Designing an antibody against a bacterial RelE/StbE toxin

A surface that mixes exposed aromatic rings, charges of both signs and a polar loop poses an awkward chemical problem: a binder must cover the greasy parts while finding partners for the polar groups it takes out of water. The site in question belongs to a bacterial mRNA interferase toxin of the RelE/StbE family, part of a type II toxin-antitoxin system.

Target sequence: MQIIYSPKFEREYKRLPVKIKQLAEKKEKLFRVNPFDPKLKTHKLSGRLREFWAFSVDYQHRIVFEFATKNLVYFHAVGTHDVYK

Starting antibody Fv: VH: EVQLQESGPSLVKPSQTLSLTCSVTGDSITSNSWSWIRKFPGNKLEYMGYIFLDGNAYYHPSLKSRISITRDTSKNQHYLQLSSVTTEDTATYYCANDKLEYWGEGTLVTVSA VL: DIVLTQSPATLSVTPGDSVSLSCRASQSVYEMLHWYQQKSHESPRLLIKYVDTLMSGIPSRFSGSGSGTDFTLSINSVETEDFGMYFCQQSFGEIDTFGGGTKLEIK

Modelled complex:
Amino acid sequence: MQIIYSPKFEREYKRLPVKIKQLAEKKEKLFRVNPFDPKLKTHKLSGRLREFWAFSVDYQHRIVFEFATKNLVYFHAVGTHDVYK
Amino acid sequence: EVQLQESGPSLVKPSQTLSLTCSVTGDSITSNSWSWIRKFPGNKLEYMGYIFLDGNAYYHPSLKSRISITRDTSKNQHYLQLSSVTTEDTATYYCANDKLEYWGEGTLVTVSA
Amino acid sequence: DIVLTQSPATLSVTPGDSVSLSCRASQSVYEMLHWYQQKSHESPRLLIKYVDTLMSGIPSRFSGSGSGTDFTLSINSVETEDFGMYFCQQSFGEIDTFGGGTKLEIK
Repeated sequence: MQIIYSPKFEREYKRLPVKIKQLAEKKEKLFRVNPFDPKLKTHKLSGRLREFWAFSVDYQHRIVFEFATKNLVYFHAVGTHDVYK
Repeated sequence: EVQLQESGPSLVKPSQTLSLTCSVTGDSITSNSWSWIRKFPGNKLEYMGYIFLDGNAYYHPSLKSRISITRDTSKNQHYLQLSSVTTEDTATYYCANDKLEYWGEGTLVTVSA
Repeated sequence: DIVLTQSPATLSVTPGDSVSLSCRASQSVYEMLHWYQQKSHESPRLLIKYVDTLMSGIPSRFSGSGSGTDFTLSINSVETEDFGMYFCQQSFGEIDTFGGGTKLEIK
């Protein structure tokens, strides 16, 4: 599985605390094995974000992503509840 | 907007190689992954394989020894080759994008002596 | 390979009836389950992706539900244009597979 990171995602990732970056890396490894691993709590988004999905980094942080093409995923955003805005 | 069209012979003899072309318009073939699917008599669909946007191909294990999917980026076409065909390869062949949202019209290929 | 089993094989109905078509997977495919319609002499058309996300231009009388191994396509008040074949497809496994199809026909 290949992951492409948006410029928005890269900026938001840089601002994360080191502990959250480490959790995000661990969750990304789970994601590469199975995007629907129960530890990720992956779910579809609704409304204007209906083409997008999110998974949990921790209780507060989410990654917003999209299934682009087979074996290719696009990470759009990372952050707290504001990531859905 | 994206359109796909299969082309190639409709009749192939046993032991020969089946060769089909998929012409893509409305998108670049290097911007997506592209699939081949066939439908047998009796309405069974089989996903045959795909070519990834980097040019690497991936195949159904049952076909791996005799299938080839390639592309020509200058013609915006991708190709299916299936060697050593038998009458059991008689099917309608479709090309599609890898998410199977856009399909060609399909082409019936009959394998008969 | 992940086997998808569709039932019933044929469903005979009168326009206006509501119907449900079943798709069962041999192992969990999570939400990576999609539904297609194929009418005579046409290519398959994607109706619903990821269990319940209706594709643009598909009438709202179509809906999907389920998760894991058990999935349902529902058509509320079948119209004459809805008769044809319906296939489920999974994209979770290393290679995609299709169900055997359900033929929706006029009674």

Binder residues are marked HC for the heavy chain and LC for the light chain, and numbering is sequential along each chain. Every structure and outcome here is computed, so each verdict rests on a prediction and not on an assay. Each mutant is made from, and compared with, the best design so far, called the baseline.

Q: True or false: LC Tyr30Phe/Tyr50Trp is predicted to weaken binding.

A: True, and by a lot. In the baseline, LC Tyr30 rests against target Phe36, while LC Tyr50 lies against target Trp53 and Phe67 and hydrogen bonds through its backbone to target Lys44. The mutant cannot be placed reliably on the target. The larger indole may fit poorly, but neither change is tested alone, and both are dropped.

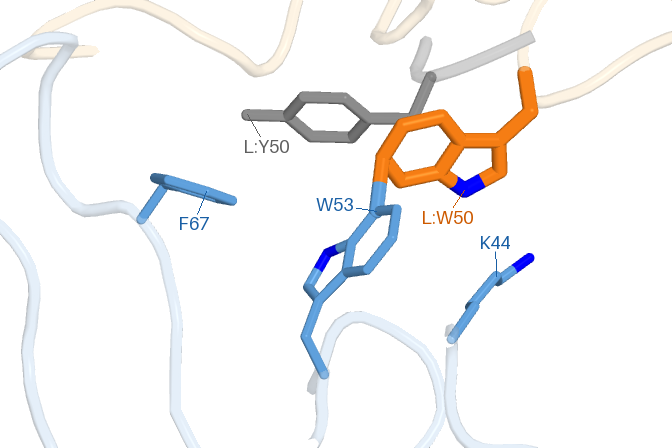
LC Tyr50Trp beside target Lys44, Trp53 and Phe67, with the old side chain in gray, the new one in orange and target residues in blue. In every panel, a dashed line is a polar contact in that particular model; only those that persist from model to model count as bonds in the text.

Q: Might HC Lys99Leu be expected to bind more poorly?

A: Yes, poorer binding is expected. This CDR-H3 lysine hydrogen bonds to the backbone of target Phe67 and Ala68, which a leucine side chain cannot do. Leucine leans on target Thr69 instead, and HC Asn32 and Asp98 lose their hydrogen bonds to that residue. The missing polar links probably explain the decline, and lysine stays.

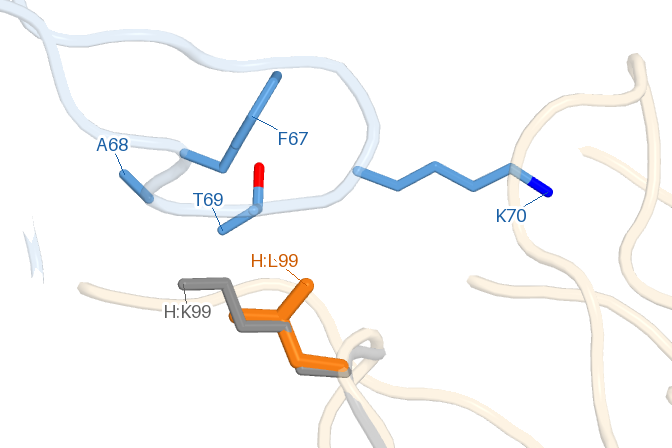
HC Lys99Leu beside target Phe67, Ala68, Thr69 and Lys70.

Q: Suppose LC Gly93Thr is swapped in. Would that be a predicted upgrade?

A: No, more of a wash. Glycine at this CDR-L3 position has no lasting contact, and threonine only grazes target Lys70. LC Glu94 gains a hydrogen bond to target Asn71, but HC Asn32 loses its bond to target Thr69 and HC Asp98 loses contacts with target Lys70. These shifts may cancel, and the baseline stands.

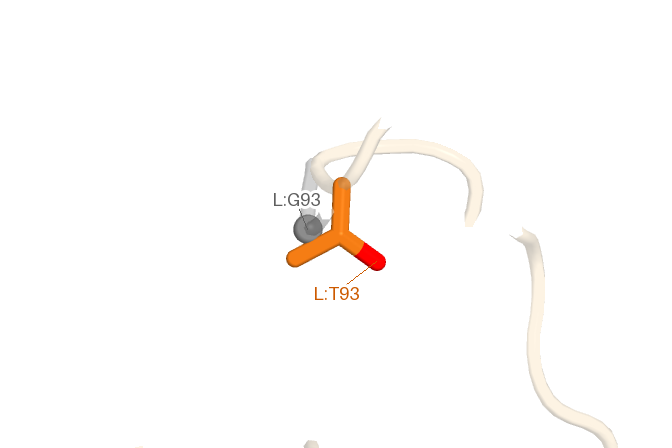
LC Gly93Thr, with no target residue near enough to be drawn.

Q: How does HC Leu53Tyr compare with the baseline in predicted affinity?

A: It falls short. The CDR-H2 leucine lightly brushes target Thr69 and Leu72, and with tyrosine no dependable binding arrangement emerges. A long, rigid ring may be too bulky here, though there are no new contacts to confirm that. Leucine is retained.

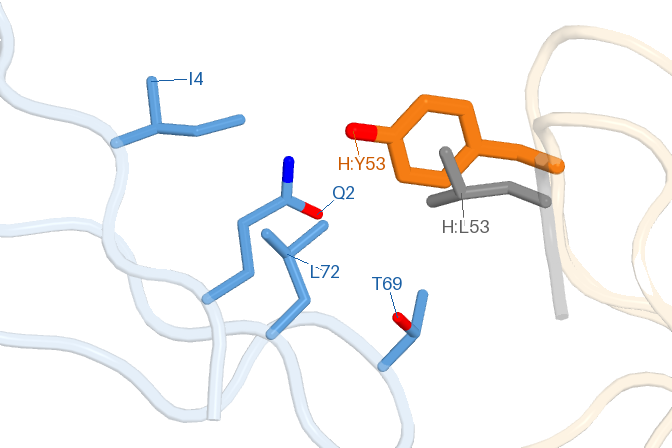
HC Leu53Tyr beside target Gln2, Ile4, Thr69 and Leu72.

Q: True or false: HC Phe52Glu is predicted to weaken binding.

A: False, predicted binding is stronger. The CDR-H2 phenylalanine simply lies against target Lys70 and Asn71. Glutamate still touches target Asn71, and hydrogen bonds to its side chain, its backbone and target Thr69. HC Ser33 also settles against target Thr69, although HC Asn32 and Asp98 lose their bonds to it and HC Lys99 loses its bond to target Ala68. This polar loop seems to prefer a hydrogen bond acceptor to a bare ring. The mutant becomes the baseline.

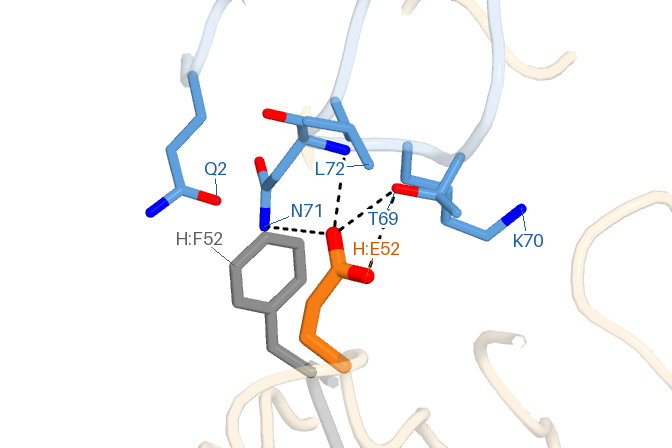
HC Phe52Glu beside target Thr69, Lys70, Asn71 and Leu72.

Q: Might HC Tyr50His/LC Leu54Met be expected to bind more poorly?

A: No, binding should be similar. Histidine, another polar ring, reproduces the CDR-H2 tyrosine's contact with target Lys70 and its hydrogen bond to target Asn71, which may explain the tolerance. LC Met54 makes a backbone hydrogen bond to target Arg50, where leucine has no regular contact. Target Asn71 gains contact with HC Tyr58 but loses a bond to HC Glu52. Neither change is kept.

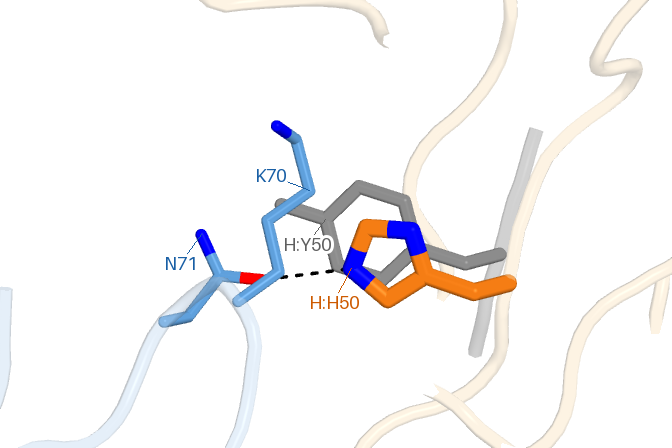
HC Tyr50His beside target Lys70 and Asn71.

Q: Suppose HC Asp98Ser/LC Tyr50Leu is swapped in. Would that be a predicted upgrade?

A: No, a large downgrade. HC Asp98 touches target Thr69 and holds target Lys70 through a salt bridge and backbone hydrogen bonds, while LC Tyr50 lies against target Trp53. The mutant gives up both a charge and an aromatic face, and its position on the target becomes uncertain. Either loss could be responsible, and both changes are discarded.

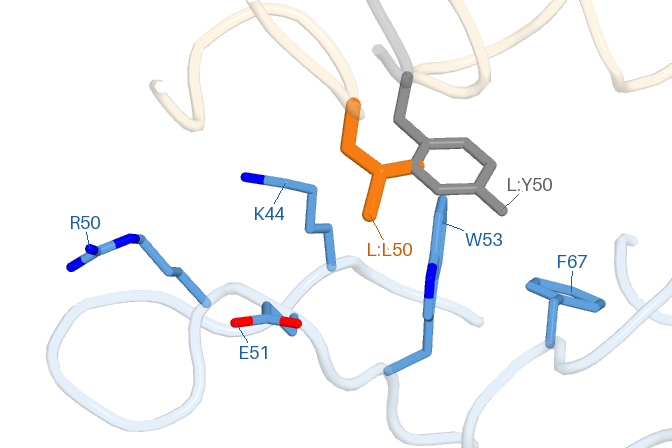
LC Tyr50Leu beside target Lys44, Arg50, Glu51, Trp53 and Phe67.

Q: How does LC Glu31Gln/Glu94Asn compare with the baseline in predicted affinity?

A: It outperforms the baseline. In CDR-L1, glutamine sits against target Trp53 just as glutamate does, and in CDR-L3 neither residue at position 94 holds a lasting contact. The contacts therefore do not explain the gain. Shedding negative charge near the interface might help, but neither change can be credited alone. Both are carried forward.

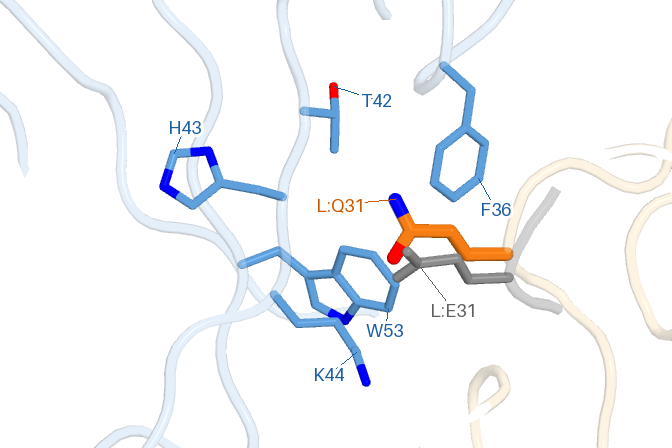
LC Glu31Gln beside target Phe36, Lys44 and Trp53.

Q: True or false: HC Tyr50Val is predicted to weaken binding.

A: True, and severely. Tyrosine lies along target Lys70 and hydrogen bonds to target Asn71, whereas valine keeps no hold on either. HC Glu52 also loses its bond to the backbone of target Asn71. Valine appears too short to reach the loop and has no polar group to offer it. Tyrosine stays.

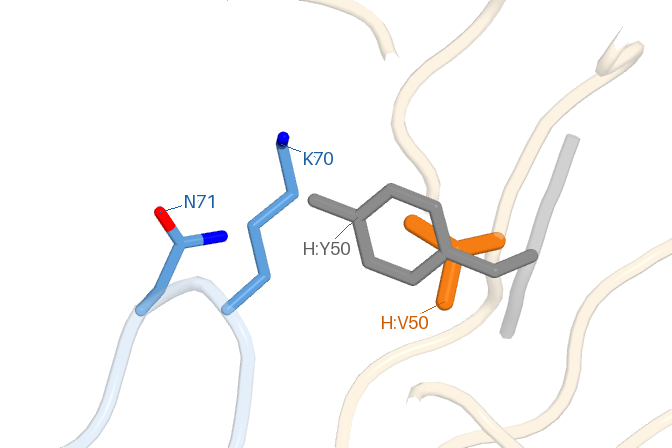
HC Tyr50Val beside target Lys70 and Asn71.

Q: Might LC Thr53Asp/Asp96Ser be expected to bind more poorly?

A: No, similar binding is expected. In CDR-L2, position 53 trades a hydrogen bond to target Lys44 for a salt bridge with target Arg50, but its new charge lies near the equally negative target Glu51. In CDR-L3, position 96 exchanges a salt bridge with target Lys70 for a hydrogen bond. HC Lys99 regains its bond to the backbone of target Ala68. The trades seem to balance, and the baseline is unchanged.

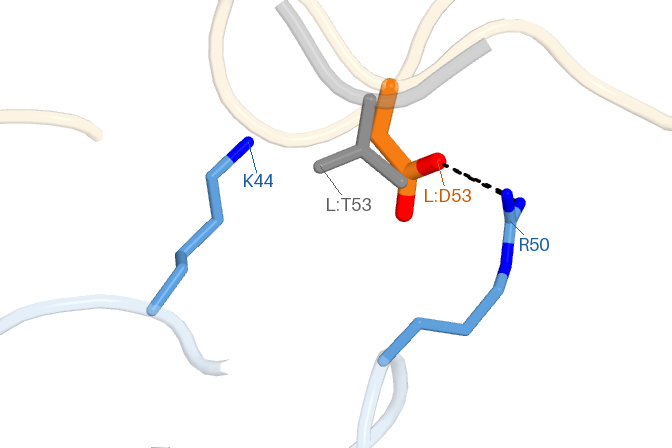
LC Thr53Asp beside target Lys44 and Arg50.

Q: Suppose HC Tyr58Leu/LC Tyr30Phe is swapped in. Would that be a predicted upgrade?

A: No, a steep downgrade. LC Phe30 still meets target Phe36, but the tyrosine's hydrogen bond to target Asn34 is gone. HC Leu58 gives up a faint contact with target Asn71, and HC Glu52 loses a hydrogen bond to that same residue. The LC Tyr30 hydroxyl may matter, since both mutants lacking it fare badly, but each carries a second change. Both tyrosines remain.

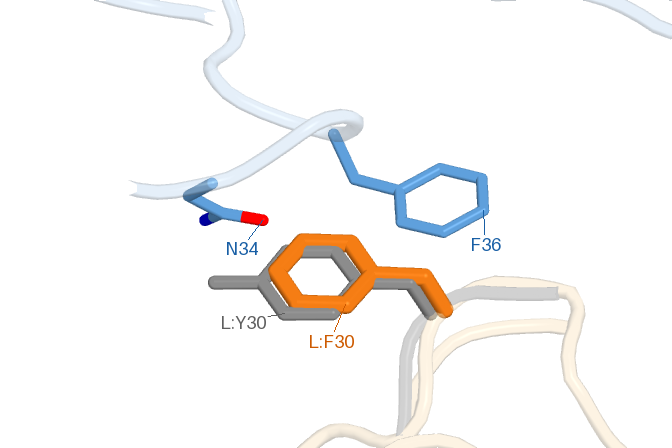
LC Tyr30Phe beside target Asn34 and Phe36.

Q: How does LC Gly93Thr compare in predicted affinity with the present baseline?

A: It comes out ahead. Threonine again only skims target Lys70, where glycine has no stable contact, so the benefit is probably indirect. HC Tyr50 and Tyr58 close against target Asn71 and HC Lys99 bonds to the backbone of target Ala68, while HC Glu52 loses its bond to the side chain of target Asn71. A change that is neutral in one background can thus help in another, and this one joins the baseline.

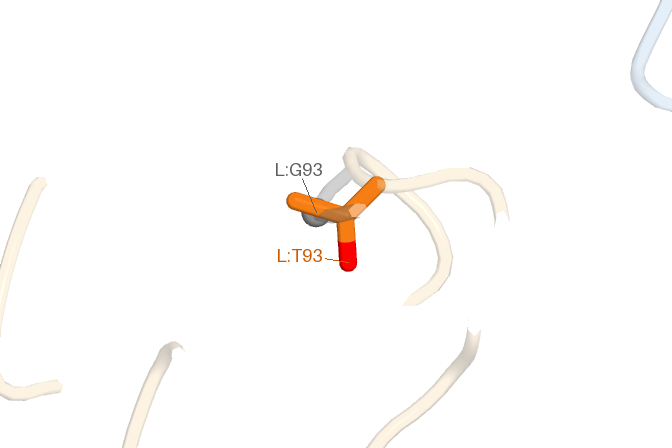
LC Gly93Thr, with no target residue within drawing range.

Q: True or false: HC Leu53Val is predicted to weaken binding.

A: False, predicted binding barely shifts. Leucine now rests on target Thr69, and the shorter valine only brushes target Thr69 and Leu72. That contact apparently contributes little, and leucine is kept.

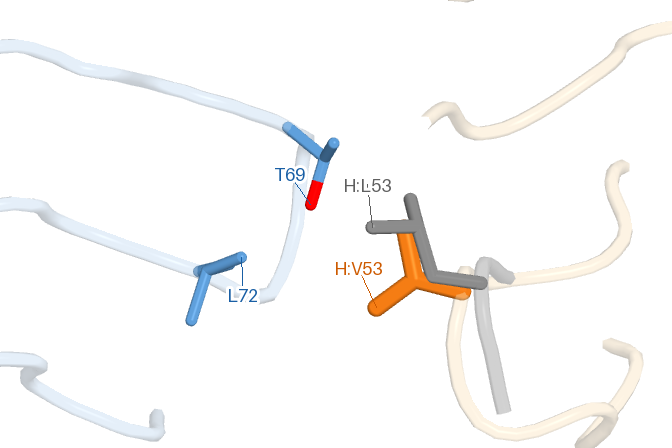
HC Leu53Val beside target Thr69 and Leu72.

Q: Might HC Tyr50Leu be expected to bind more poorly?

A: Yes, much poorer binding is expected. Leucine still touches target Lys70 but loses both the packing and the hydrogen bond with target Asn71. HC Glu52 regains a bond to target Asn71, yet HC Lys99 loses its bond to target Ala68, and LC Asn94 loses the backbone bond it makes to target Lys70 in this baseline. Taken with histidine and valine, this suggests a need for a polar ring that reaches target Asn71. The change is dropped.

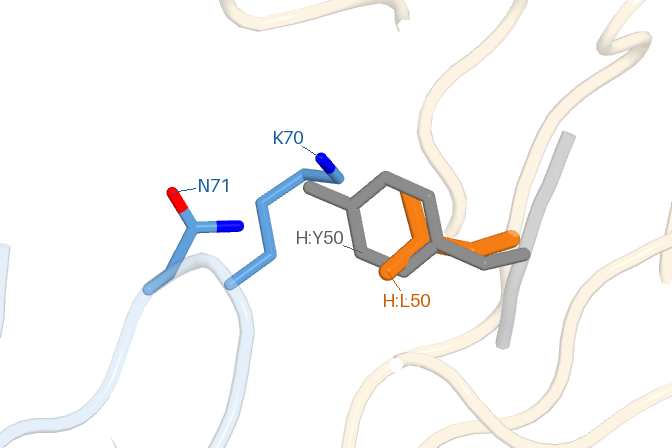
HC Tyr50Leu beside target Lys70 and Asn71.

Q: Suppose LC Thr53Asp is swapped in alone. Would that be a predicted upgrade?

A: No, it is about even. The hydrogen bond to target Lys44 again gives way to a salt bridge with target Arg50, close to target Glu51. Repulsion and the lost bond plausibly offset the new attraction. Threonine stays.

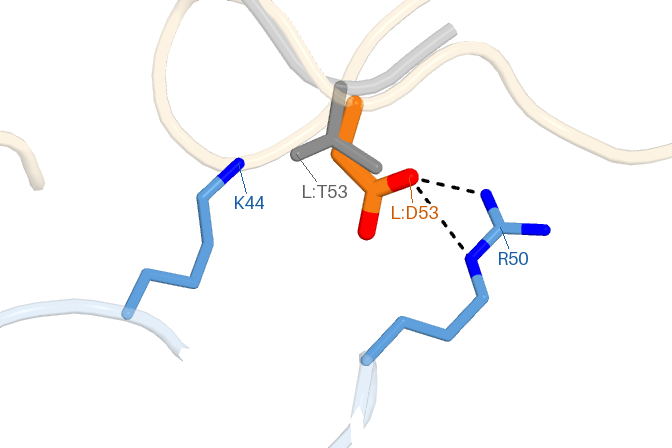
LC Thr53Asp beside target Lys44 and Arg50.

Q: How does LC Gln31Met/Asn94Glu compare with the baseline in predicted affinity?

A: It falls far short. Methionine keeps glutamine's contact with target Trp53 and adds one with target Lys44. Glutamate lacks asparagine's backbone bond to target Lys70 and only grazes the loop. HC Tyr50 and Tyr58 no longer press on target Asn71, and HC Lys99 loses its bond to target Ala68, though HC Glu52 gains one to target Asn71. A looser hold on the loop may contribute, and neither change is kept.

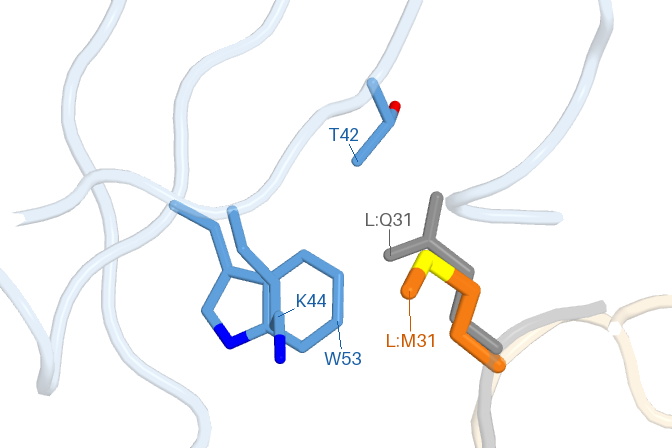
LC Gln31Met beside target Thr42, Lys44 and Trp53.

Q: True or false: HC Leu53Ile is predicted to weaken binding.

A: False, predicted binding hardly moves. Isoleucine rests on target Thr69 as leucine does, consistent with a position that accepts modest aliphatic side chains more readily than tyrosine. The baseline stands.

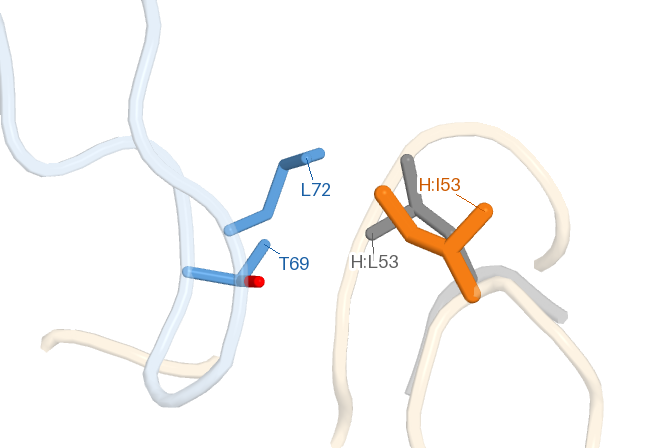
HC Leu53Ile beside target Thr69 and Leu72.

Q: Might LC Asn94Glu alone be expected to bind more poorly?

A: Yes, poorer binding is expected. The backbone bond to target Lys70 disappears, glutamate only skims target Lys70 and Asn71, and the HC contacts shift just as they do with LC Gln31Met/Asn94Glu. Glutamate may bring a charge to the interface without a firm partner. The double mutant fares worse still, which suggests that methionine adds a cost its contacts do not reveal. Asparagine is retained.

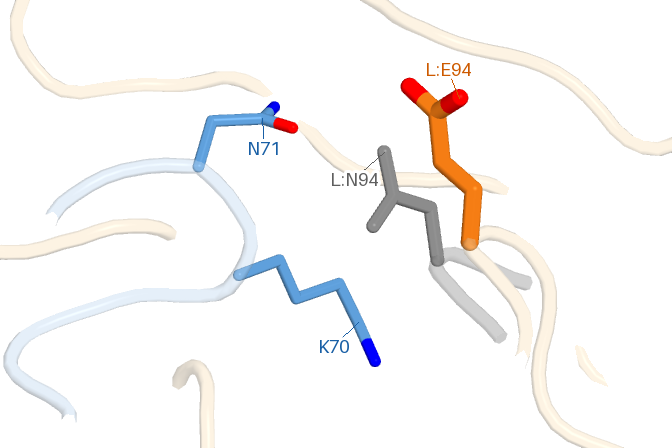
LC Asn94Glu beside target Lys70 and Asn71.

The best design overall carries HC Phe52Glu and LC Glu31Gln/Gly93Thr/Glu94Asn. It is predicted to bind far better than the starting antibody, and its interface is modelled with confidence.

Final sequence: VH: EVQLQESGPSLVKPSQTLSLTCSVTGDSITSNSWSWIRKFPGNKLEYMGYIELDGNAYYHPSLKSRISITRDTSKNQHYLQLSSVTTEDTATYYCANDKLEYWGEGTLVTVSA VL: DIVLTQSPATLSVTPGDSVSLSCRASQSVYQMLHWYQQKSHESPRLLIKYVDTLMSGIPSRFSGSGSGTDFTLSINSVETEDFGMYFCQQSFTNIDTFGGGTKLEIK

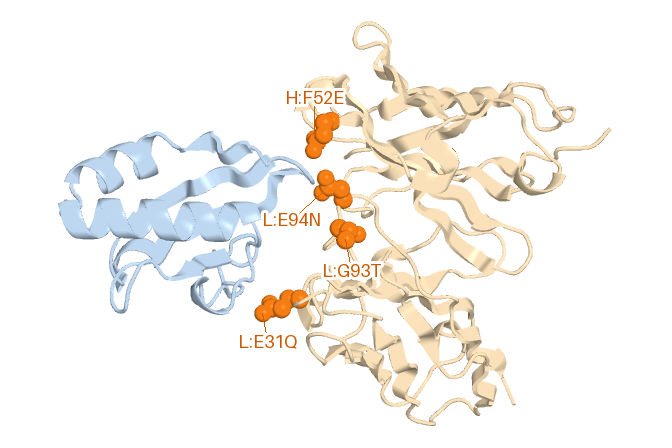
The whole final complex, with the target in pale blue, the binder in pale orange and the side chains that differ from the start as orange spheres.

The predictions favor a polar grip on the target segment from Phe67 to Asn71. That means a hydrogen bonding ring at HC 50, an acceptor such as glutamate at HC 52, and a donor such as lysine at HC 99 for the target's backbone. Nearby, they favor asparagine over glutamate at LC 94 and, once the other improvements are present, threonine at LC 93. HC Asp98 and LC Asp96 also engage target Lys70, though neither is tested alone.

On the aromatic patch, the predictions support keeping LC Tyr30 against target Phe36, and LC Tyr50 and Gln31 against target Trp53, with the caution that this evidence comes from paired changes. HC 53 accepts leucine, valine or isoleucine, and LC 53 accepts threonine or aspartate. The predictions argue against aliphatic replacements at HC 50 or HC 99, a bulky ring at HC 53, glutamate at LC 94 and, probably, methionine at LC 31.